# Editing a minibinder against phosphomevalonate dehydratase

Target, phosphomevalonate dehydratase (possibly a single domain of it): MNVQVIVKGKTKGALLVSRNPINFLGGIDKKTGLVRDENHDLFGKSIANKILVFPFGVGSSVGAYTIYSLKYNKRAPLAMICLKADITTASGCAISNIPLVVVPKRDYESLKDGSKVSLDAIKGNIL

Starting binder, 65 residues: EKKKYFVIDEELLEKLKKLFPEFLKELDDDEDIEEYFKEFMKEVKRLFREHAEKNGLDTDFFIFF

This is the structural model for those sequences.
């Protein structure tokens, strides 16, 4: 599938798929990557070392610092795949060297949780 | 549908990285992280807008909050 690249990079990994927006500051533990929002569909799971799929980020601009802290603590996602890009997530991914792409709704819905994929955020595709 | 986002290139990335380290220094001894990130995000928005204008790009599709 073809994707819109925001932050360049390449990685391979298992998809962790969410249907809910992510509040990185309020909903993610920056030291562990655990989803701590009890009402989030990923509650109790870690986003660490997954290719994280979610619709878009919400909440505070402090979320960019959370993304950076995750990378520093080696608990960041390998990459992010979104329906819509928010400037907080985009800037956090950019300074943290986390590949970020946007996909249309149809392709987002086709991404299966747990599937292993190859993300090429240089040429703009997922295999 | 037309491509709506732009790639964060090396020029923009360098500016963002310079902005971010200074912001971290301000946070080390302060509990009012929310106010600092409001100012940080204002600068990020300005950098994105300036970069887009300089290169004939569009920022209208990014979600701002």
């Amino acid at each position: 599938m073809n994707v819109q690249v925001i932050v360049k990079g390449k990685t391979k990994g298992a998809l962790l798929v969410s249907r809910n927006p992510i509040n990185f500051l309020g909903g993610i533990d920056k030291k562990t990557g655990l989803v701590r929002d009890e009402n989030h569909d990923l509650f109790g799971k870690s986003i660490a070392n997954k290719i994280l799929v979610f619709p878009f980020g919400v909440g505070s601009s402090v979320g960019a610092y959370t993304i950076y802290s995750l990378k520093y603590n080696k608990r960041a996602p390998l990459a992010m795949i979104c329906l819509k890009a928010d400037i907080t997530t985009a800037s956090g991914c950019a300074i943290s060297n986390i590949p970020l792409v946007v996909v249309p709704k149809r392709d987002y819905e086709s991404l299966k949780d747990g599937s292993k994929v190859s993300l090429d955020a240089i040429k703009g595709n997922i295999l | 549908e037309k491509k709506k986002y732009f790639v964060i290139d090396e020029e923009l990335l360098e500016k963002l990285k310079k902005l971010f380290p200074e912001f971290l220094k301000e946070l080390d001894d302060d509990e009012d992280i929310e106010e600092y990130f409001k100012e940080f995000m204002k600068e990020v928005k300005r950098l994105f807008r300036e970069h887009a204008e300089k290169n004939g790009l569009d920022t209208d599709f990014f979600i701002f909050f």

The target site combined a helical face (Val62, Tyr65, Tyr68, Ile87, Ala90, Ala94 and Ile95) with a strand running from Gln4 to Val7 and a loop from Lys84 to Asp86. The binder lay across the face with its three helices, while its terminal loops reached the strand and loop.

All structures were modelled, and binding effects were predicted from their interfaces rather than measured. Every edit was made in the binder, and each mutant was built on and compared with the incumbent, the best design up to that point.

Mutant 1. Ile8Ala with Phe37Pro ranked far worse than the starting design. Ile8, in the N-terminal loop, had made a backbone hydrogen bond with target Ile6 and rested against target Ile6, Ala90 and Ala94. Phe37, in helix 3, had covered target Val62 and Tyr65. The mutant could not be placed reliably on the target. Alanine removes hydrophobic bulk and proline disrupts helices, so either could have been responsible.

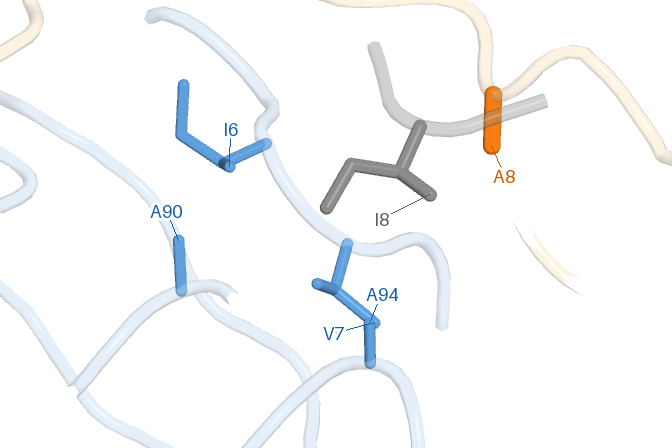
Ile8Ala near target Ile6, Ala90 and Ala94, with the old side chain gray, the new one orange and target residues blue. In every panel, a dashed line is a polar contact in that particular model; only those that persist from model to model count as bonds in the text.

Mutant 2. Val7Lys, Phe37Met, Phe40Tyr and Phe65Met together ranked better and became the incumbent. Met37 kept target Val62 and Tyr65 and added Ala64, perhaps because a flexible chain followed that surface more closely than a ring. Lys7 retained the contacts with target Val5 and Lys8, Tyr40 grazed target Ile95, and the terminal Met65 gave up target Gly57, Val58 and Asp86. No edit could be credited alone.

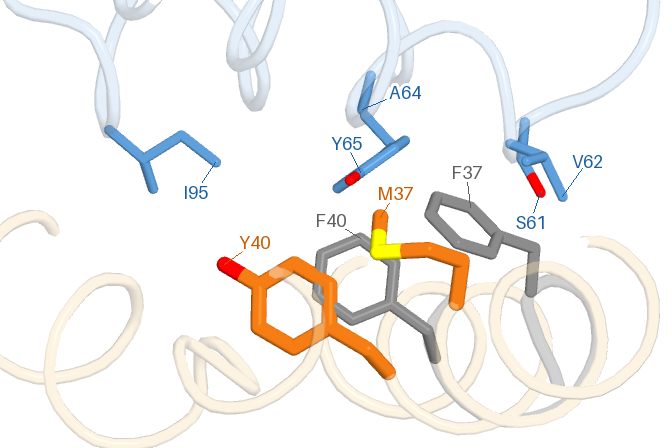
Phe37Met and Phe40Tyr with target Val62, Ala64, Tyr65 and Ile95.

Mutant 3. Lys7Tyr plus Met41Asn scored below the incumbent. Met41, in helix 3, had spanned target Ser61, Ile87 and Ser91, whereas the shorter, polar asparagine reached only Ser61. Tyr7 merely brushed the target strand. The lost hydrophobic reach to Ile87 was a plausible cost.

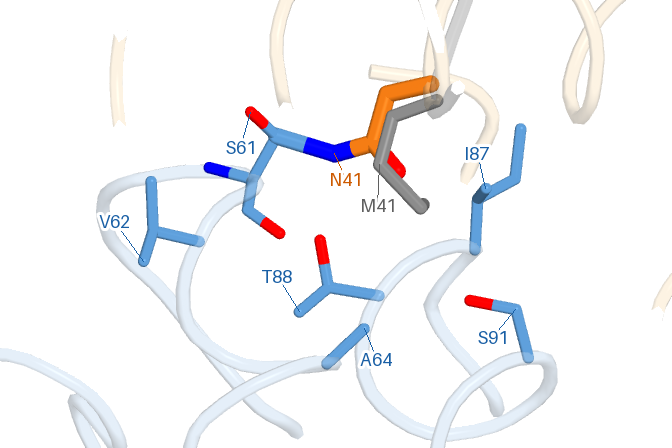
Met41Asn with target Ser61, Ile87 and Ser91.

Mutant 4. Lys25Leu and Lys45Ile left the ranking about the same, and neither was kept. In helix 2, Leu25 exchanged a hydrogen bond to target Tyr68 for contact with target Tyr65, while staying against Tyr68 and Tyr72. Ile45 met target Ile87 as the lysine had. Lysine's hydrocarbon stem may already have supplied enough nonpolar surface.

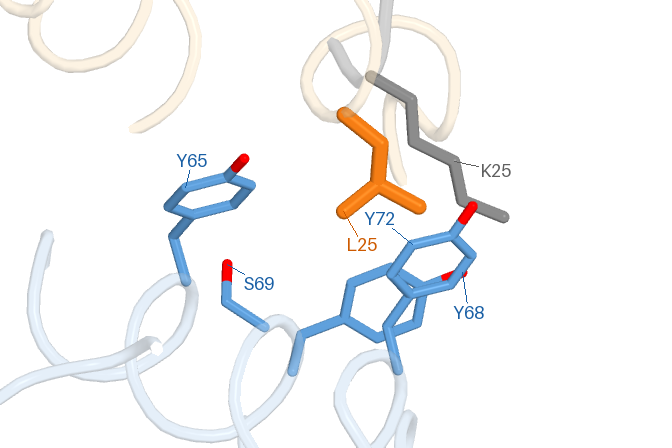
Lys25Leu with target Tyr65, Tyr68 and Tyr72.

Mutant 5. Phe61Trp with Phe64Tyr gave a poorer predicted binder. In the C-terminal loop, Trp61 lost target Val102 and Tyr64 lost target Ile87. Binder residues 61 and 63 also gave up their backbone hydrogen bonds with target Ala85. The larger rings may have pushed this segment out of its pairing with the target.

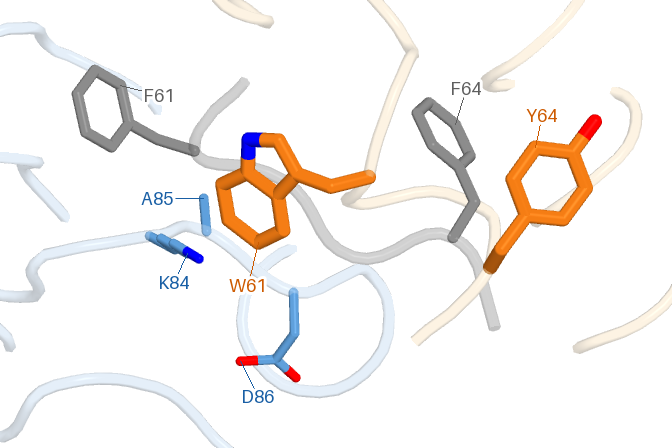
Phe61Trp and Phe64Tyr near target Lys84, Ala85 and Asp86, with the old binder laid onto the new pose.

Mutant 6. Lys17Tyr, Ile33Leu, Glu34Leu and Val44Ala scored far below the incumbent. Tyr17, in helix 1, stayed against target Ile95 but lacked the lysine's hydrogen bond to target Asn97. Leu33 and Leu34 kept target Tyr65 and Val62, respectively, and Ala44 lost a faint contact with target Ile87. These modest changes did not explain the size of the drop.

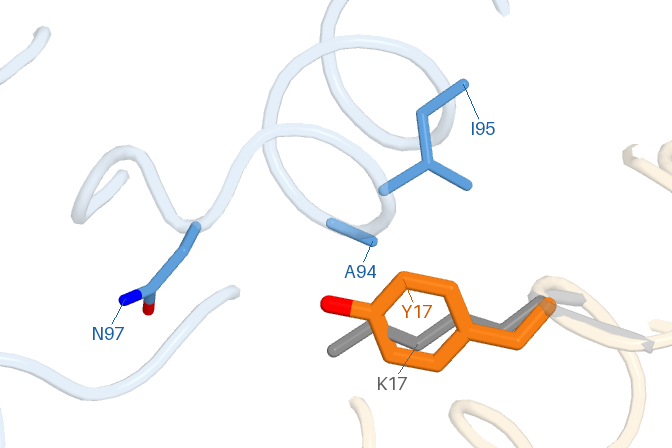
Lys17Tyr with target Ala94, Ile95 and Asn97.

Mutant 7. The combination of Leu13Phe, Phe20Leu, Val44Leu and Phe61Leu ranked far worse. Leu20 no longer reached target Tyr68, and binder Ile8 lost side-chain contact with target Ile6. Phe13 still met target Ala94, Leu44 sat more firmly against target Ile87 and Ser91, and Leu61 added target Gln4. Those gains evidently did not compensate, although the damaging edit could not be identified.

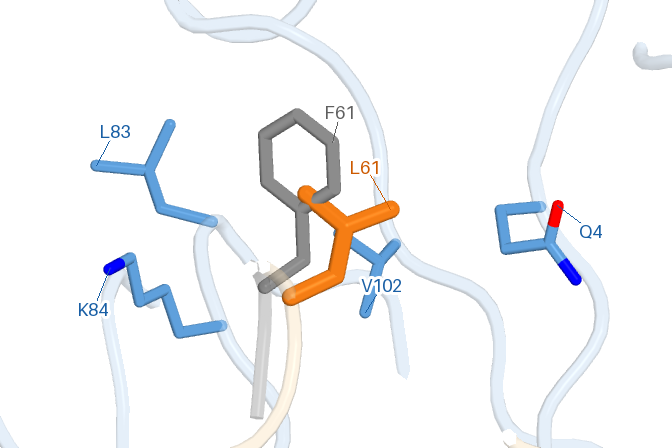
Phe61Leu with target Gln4, Lys84 and Val102.

Mutant 8. Tyr40Met with Phe62Tyr was a much poorer predicted binder. Phe62, in the C-terminal loop, had nestled among target Ala85, Asp86, Ile87 and Ala90. Tyr62 only skimmed target Lys84 and Ala85, and binder Phe61 lost its backbone bond with Ala85. Met40 lost only a faint contact with target Ile95, so a hydroxyl ill suited to the largely nonpolar recess seemed the likelier cause.

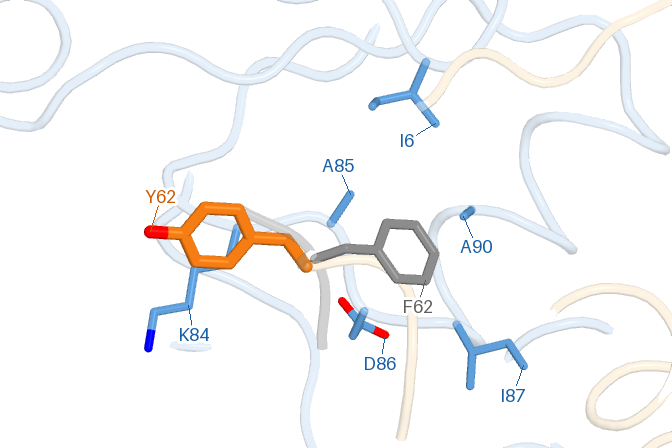
Phe62Tyr with target Lys84, Ala85, Asp86, Ile87 and Ala90.

Mutant 9. Ile8Asn and Lys38Gly fell far below the incumbent in score. Asn8 moved from target Ile6 and Ala90 toward target Val7 and Lys8, abandoning the backbone bond with Ile6. Gly38 removed only a marginal contact with target Val62 but may have loosened helix 3. As in mutant 1, loss of the hydrophobic isoleucine coincided with a change that disfavors helices, leaving the cause uncertain.

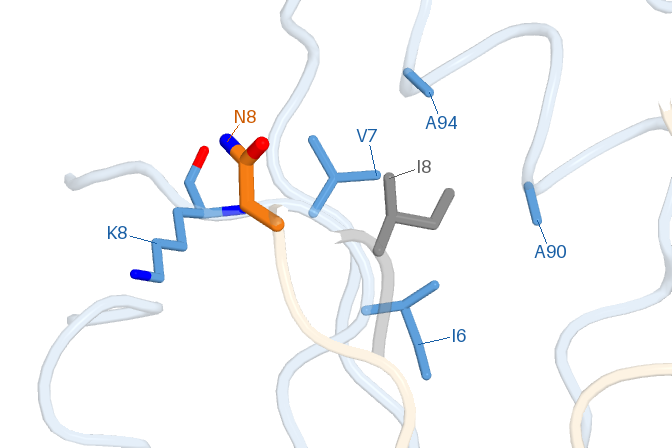
Ile8Asn with target Ile6, Val7, Lys8 and Ala90.

Mutant 10. Phe6Leu, Lys7Arg, Glu34Thr and Phe62Leu ranked level with the incumbent and were dropped. Leu6 remained marginal, Arg7 lay along target Val5 and Ile6, and Thr34 drew back from target Val62. Leu62 kept only target Ala85 from the phenylalanine's partners, suggesting that an aromatic ring was dispensable there.

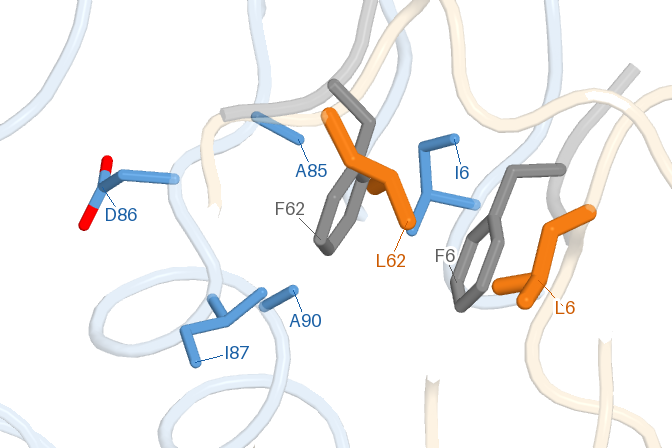
Phe62Leu and Phe6Leu with target Ile6, Ala85, Ile87 and Ala90.

Mutant 11. Tyr5Leu with Lys25Val made no real difference to the ranking, so the incumbent stood. Leu5 met target Gln4 as before. Val25 stayed against target Tyr68 and Tyr72 without the hydrogen bond to Tyr68, which again appeared expendable. Binder Phe61 also lost its backbone bond with target Ala85, with no evident net penalty.

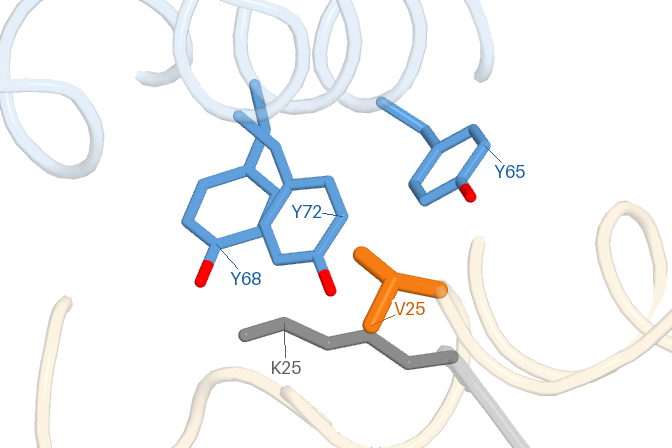
Lys25Val with target Tyr65, Tyr68 and Tyr72.

Mutant 12. Glu10Asp plus Phe61Asn scored above the incumbent and replaced it. In helix 1, Glu10 had only grazed target Lys8, whereas the shorter Asp10 formed a salt bridge with it. Asn61 added a hydrogen bond to target Gln4 while retaining target Val102 and the backbone bond with Ala85. Neighboring binder Asp60 gained a salt bridge and a hydrogen bond with target Lys84. Better polar pairing probably helped, though the edits were not separated.

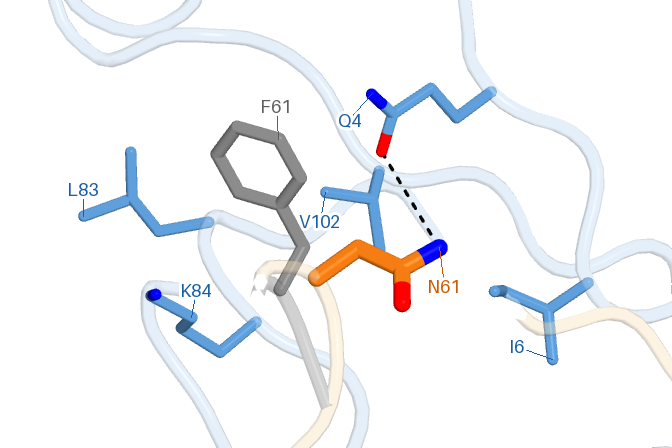
Phe61Asn with target Gln4, Lys84 and Val102.

Mutant 13. Tyr5His with Phe62Met was a better predicted binder and became the incumbent. His5 kept the contact with target Gln4. Met62 stayed against target Ala85 and reached target Ile6, giving up Asp86, Ile87 and Ala90. A flexible nonpolar chain may have fitted between the target's strand and loop more easily, but the contacts alone did not explain the gain.

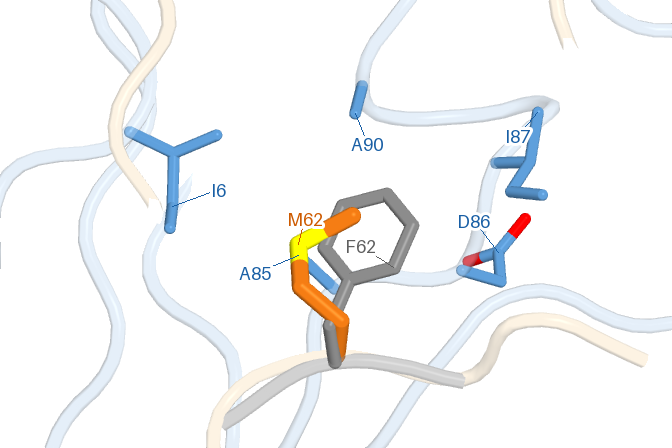
Phe62Met with target Ile6, Ala85, Asp86, Ile87 and Ala90.

Mutant 14. His5Tyr and Lys38Asp ranked worse. The restored tyrosine met target Gln4 just as histidine had. In helix 3, Asp38 traded the lysine's contact with target Val62 for a hydrogen bond to target Ser61, and binder Met41 lost target Ala64. The new bond may have been a poor exchange for nonpolar contact, or the reversion itself may have been costly.

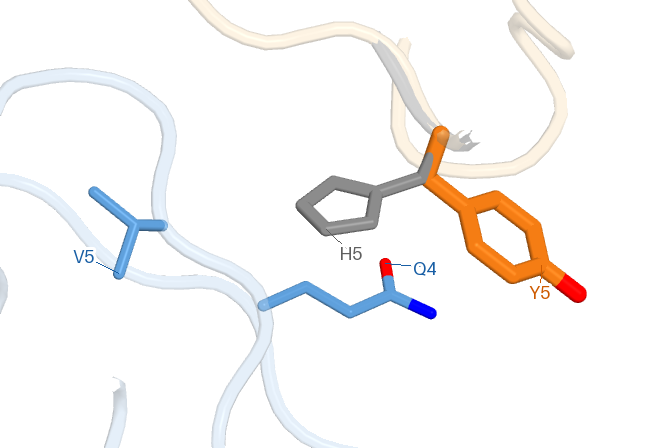
His5Tyr with target Gln4 and Val5.

Mutant 15. His5Tyr, now paired with Met41Ile, scored below the incumbent. Tyr5 still met target Gln4. Ile41 retained target Ser61 but lost Ala64, Ile87 and Ser91, although binder Val44 picked up the latter two. Since asparagine had also fallen short, position 41 appeared to need length as well as hydrophobicity, though the reversion could have contributed.

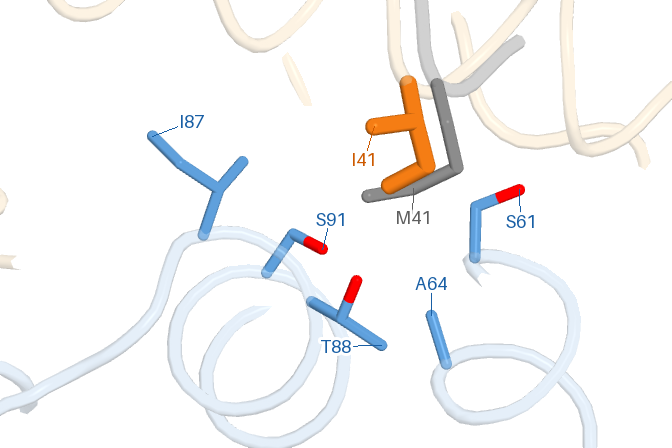
Met41Ile with target Ser61, Ala64, Ile87 and Ser91.

Mutant 16. Lys7Ile with Met62Ile ranked far worse. Ile7 made a new backbone bond with target Val5, while binder His5 lost target Gln4 and binder Phe6 gained contacts, suggesting that the N-terminal loop had shifted. Ile62 made only glancing contact with target Ile6, Ala85 and Ile87. Branching next to the backbone may have fitted poorly where methionine, leucine and phenylalanine had been accommodated.

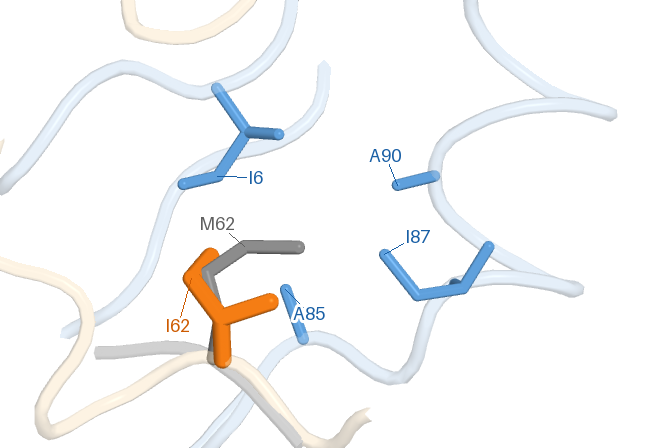
Met62Ile with target Ile6, Ala85, Ile87 and Ala90.

Mutant 17. Leu24Pro and Ile63Arg yielded a poorer predicted binder. Arg63 preserved the backbone bonds with target Ala85 and Ile87 and added a hydrogen bond to the backbone of target Gly57. Pro24 kept target Tyr65 and added Tyr68. These contacts did not account for the decline, but proline may have strained helix 2.

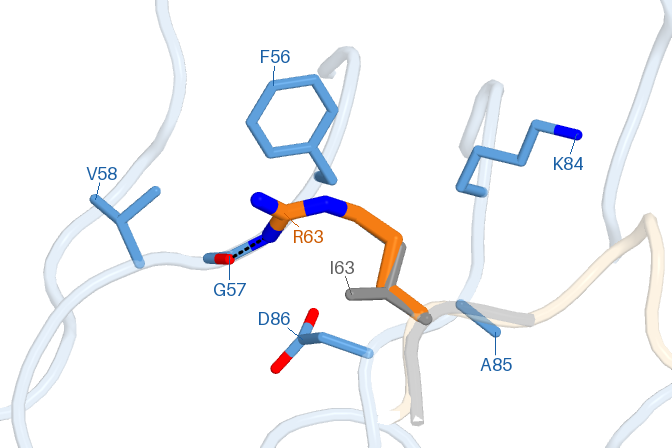
Ile63Arg with target Phe56, Gly57, Lys84, Ala85 and Asp86.

Mutant 18. Phe6Tyr, Asp10Leu, Lys25Leu and Phe48Tyr scored far below the incumbent. Leu10 lost the salt bridge with target Lys8, and the bridge from binder Asp60 to target Lys84 also disappeared. In helix 3, Tyr48 hydrogen-bonded to target Ser91 but left Ala90. Tyr6 stayed marginal, and Leu25 covered target Tyr65, Tyr68 and Tyr72 as in the neutral mutant 4. The lost charge pairs and the added hydroxyl at position 48 were the likelier costs.

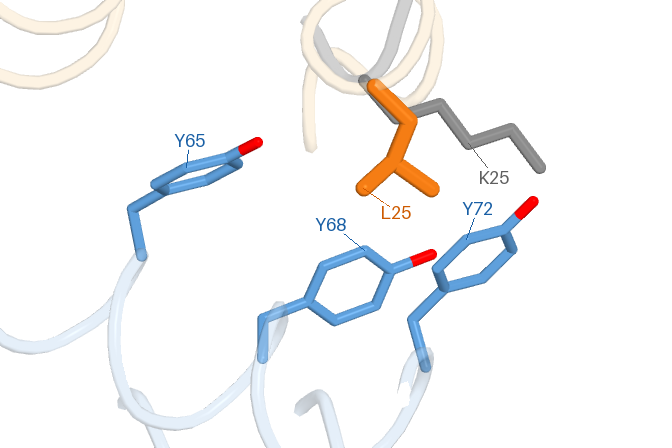
Lys25Leu with target Tyr65, Tyr68 and Tyr72.

Mutant 13 was the best design overall, ranking far better than the start with a confidently modelled interface. It carried Tyr5His, Val7Lys, Glu10Asp, Phe37Met, Phe40Tyr, Phe61Asn, Phe62Met and Phe65Met.

Final binder: EKKKHFKIDDELLEKLKKLFPEFLKELDDDEDIEEYMKEYMKEVKRLFREHAEKNGLDTDNMIFM

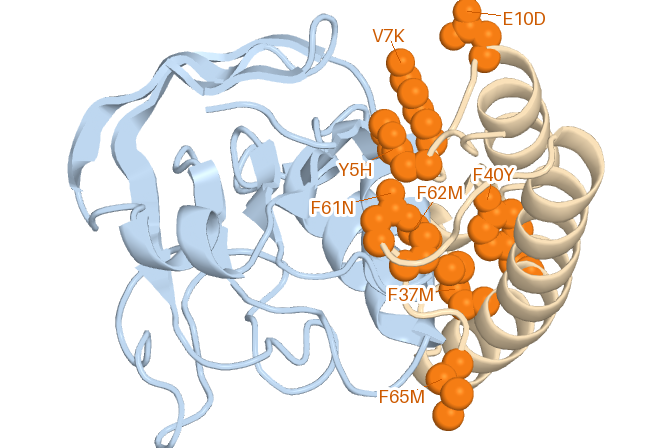
The whole final complex, with the target pale blue, the binder pale orange and side chains that differ from the start as orange spheres.

Because edits always came in groups, the preferences at single positions remained inferences. Against the target's helical face, the predictions favored long, flexible nonpolar chains: binder Met37 over target Val62, Ala64 and Tyr65, and Met41 reaching from target Ser61 to Ile87. They also favored keeping the hydrophobic binder Ile8 against target Ile6 and Ala90, Phe20 against Tyr68 and Ile95, and Phe48 against Ile87 and Ala90.

Along the target's strand and loop, they favored backbone pairing from binder Ile8 to target Ile6 and from binder residues 61 and 63 to target Ala85, with methionine at position 62. Short polar side chains suited the rim: binder Asp10 and Asp60 for target Lys8 and Lys84, and Asn61 for target Gln4. Histidine was preferred to tyrosine at binder position 5, while extra hydrophobicity at 25 and 45 brought no predicted gain.

The predictions argued against small or polar replacements at binder position 8, shorter chains at 41, tryptophan at 61, tyrosine or isoleucine at 62, and proline or glycine within the helices.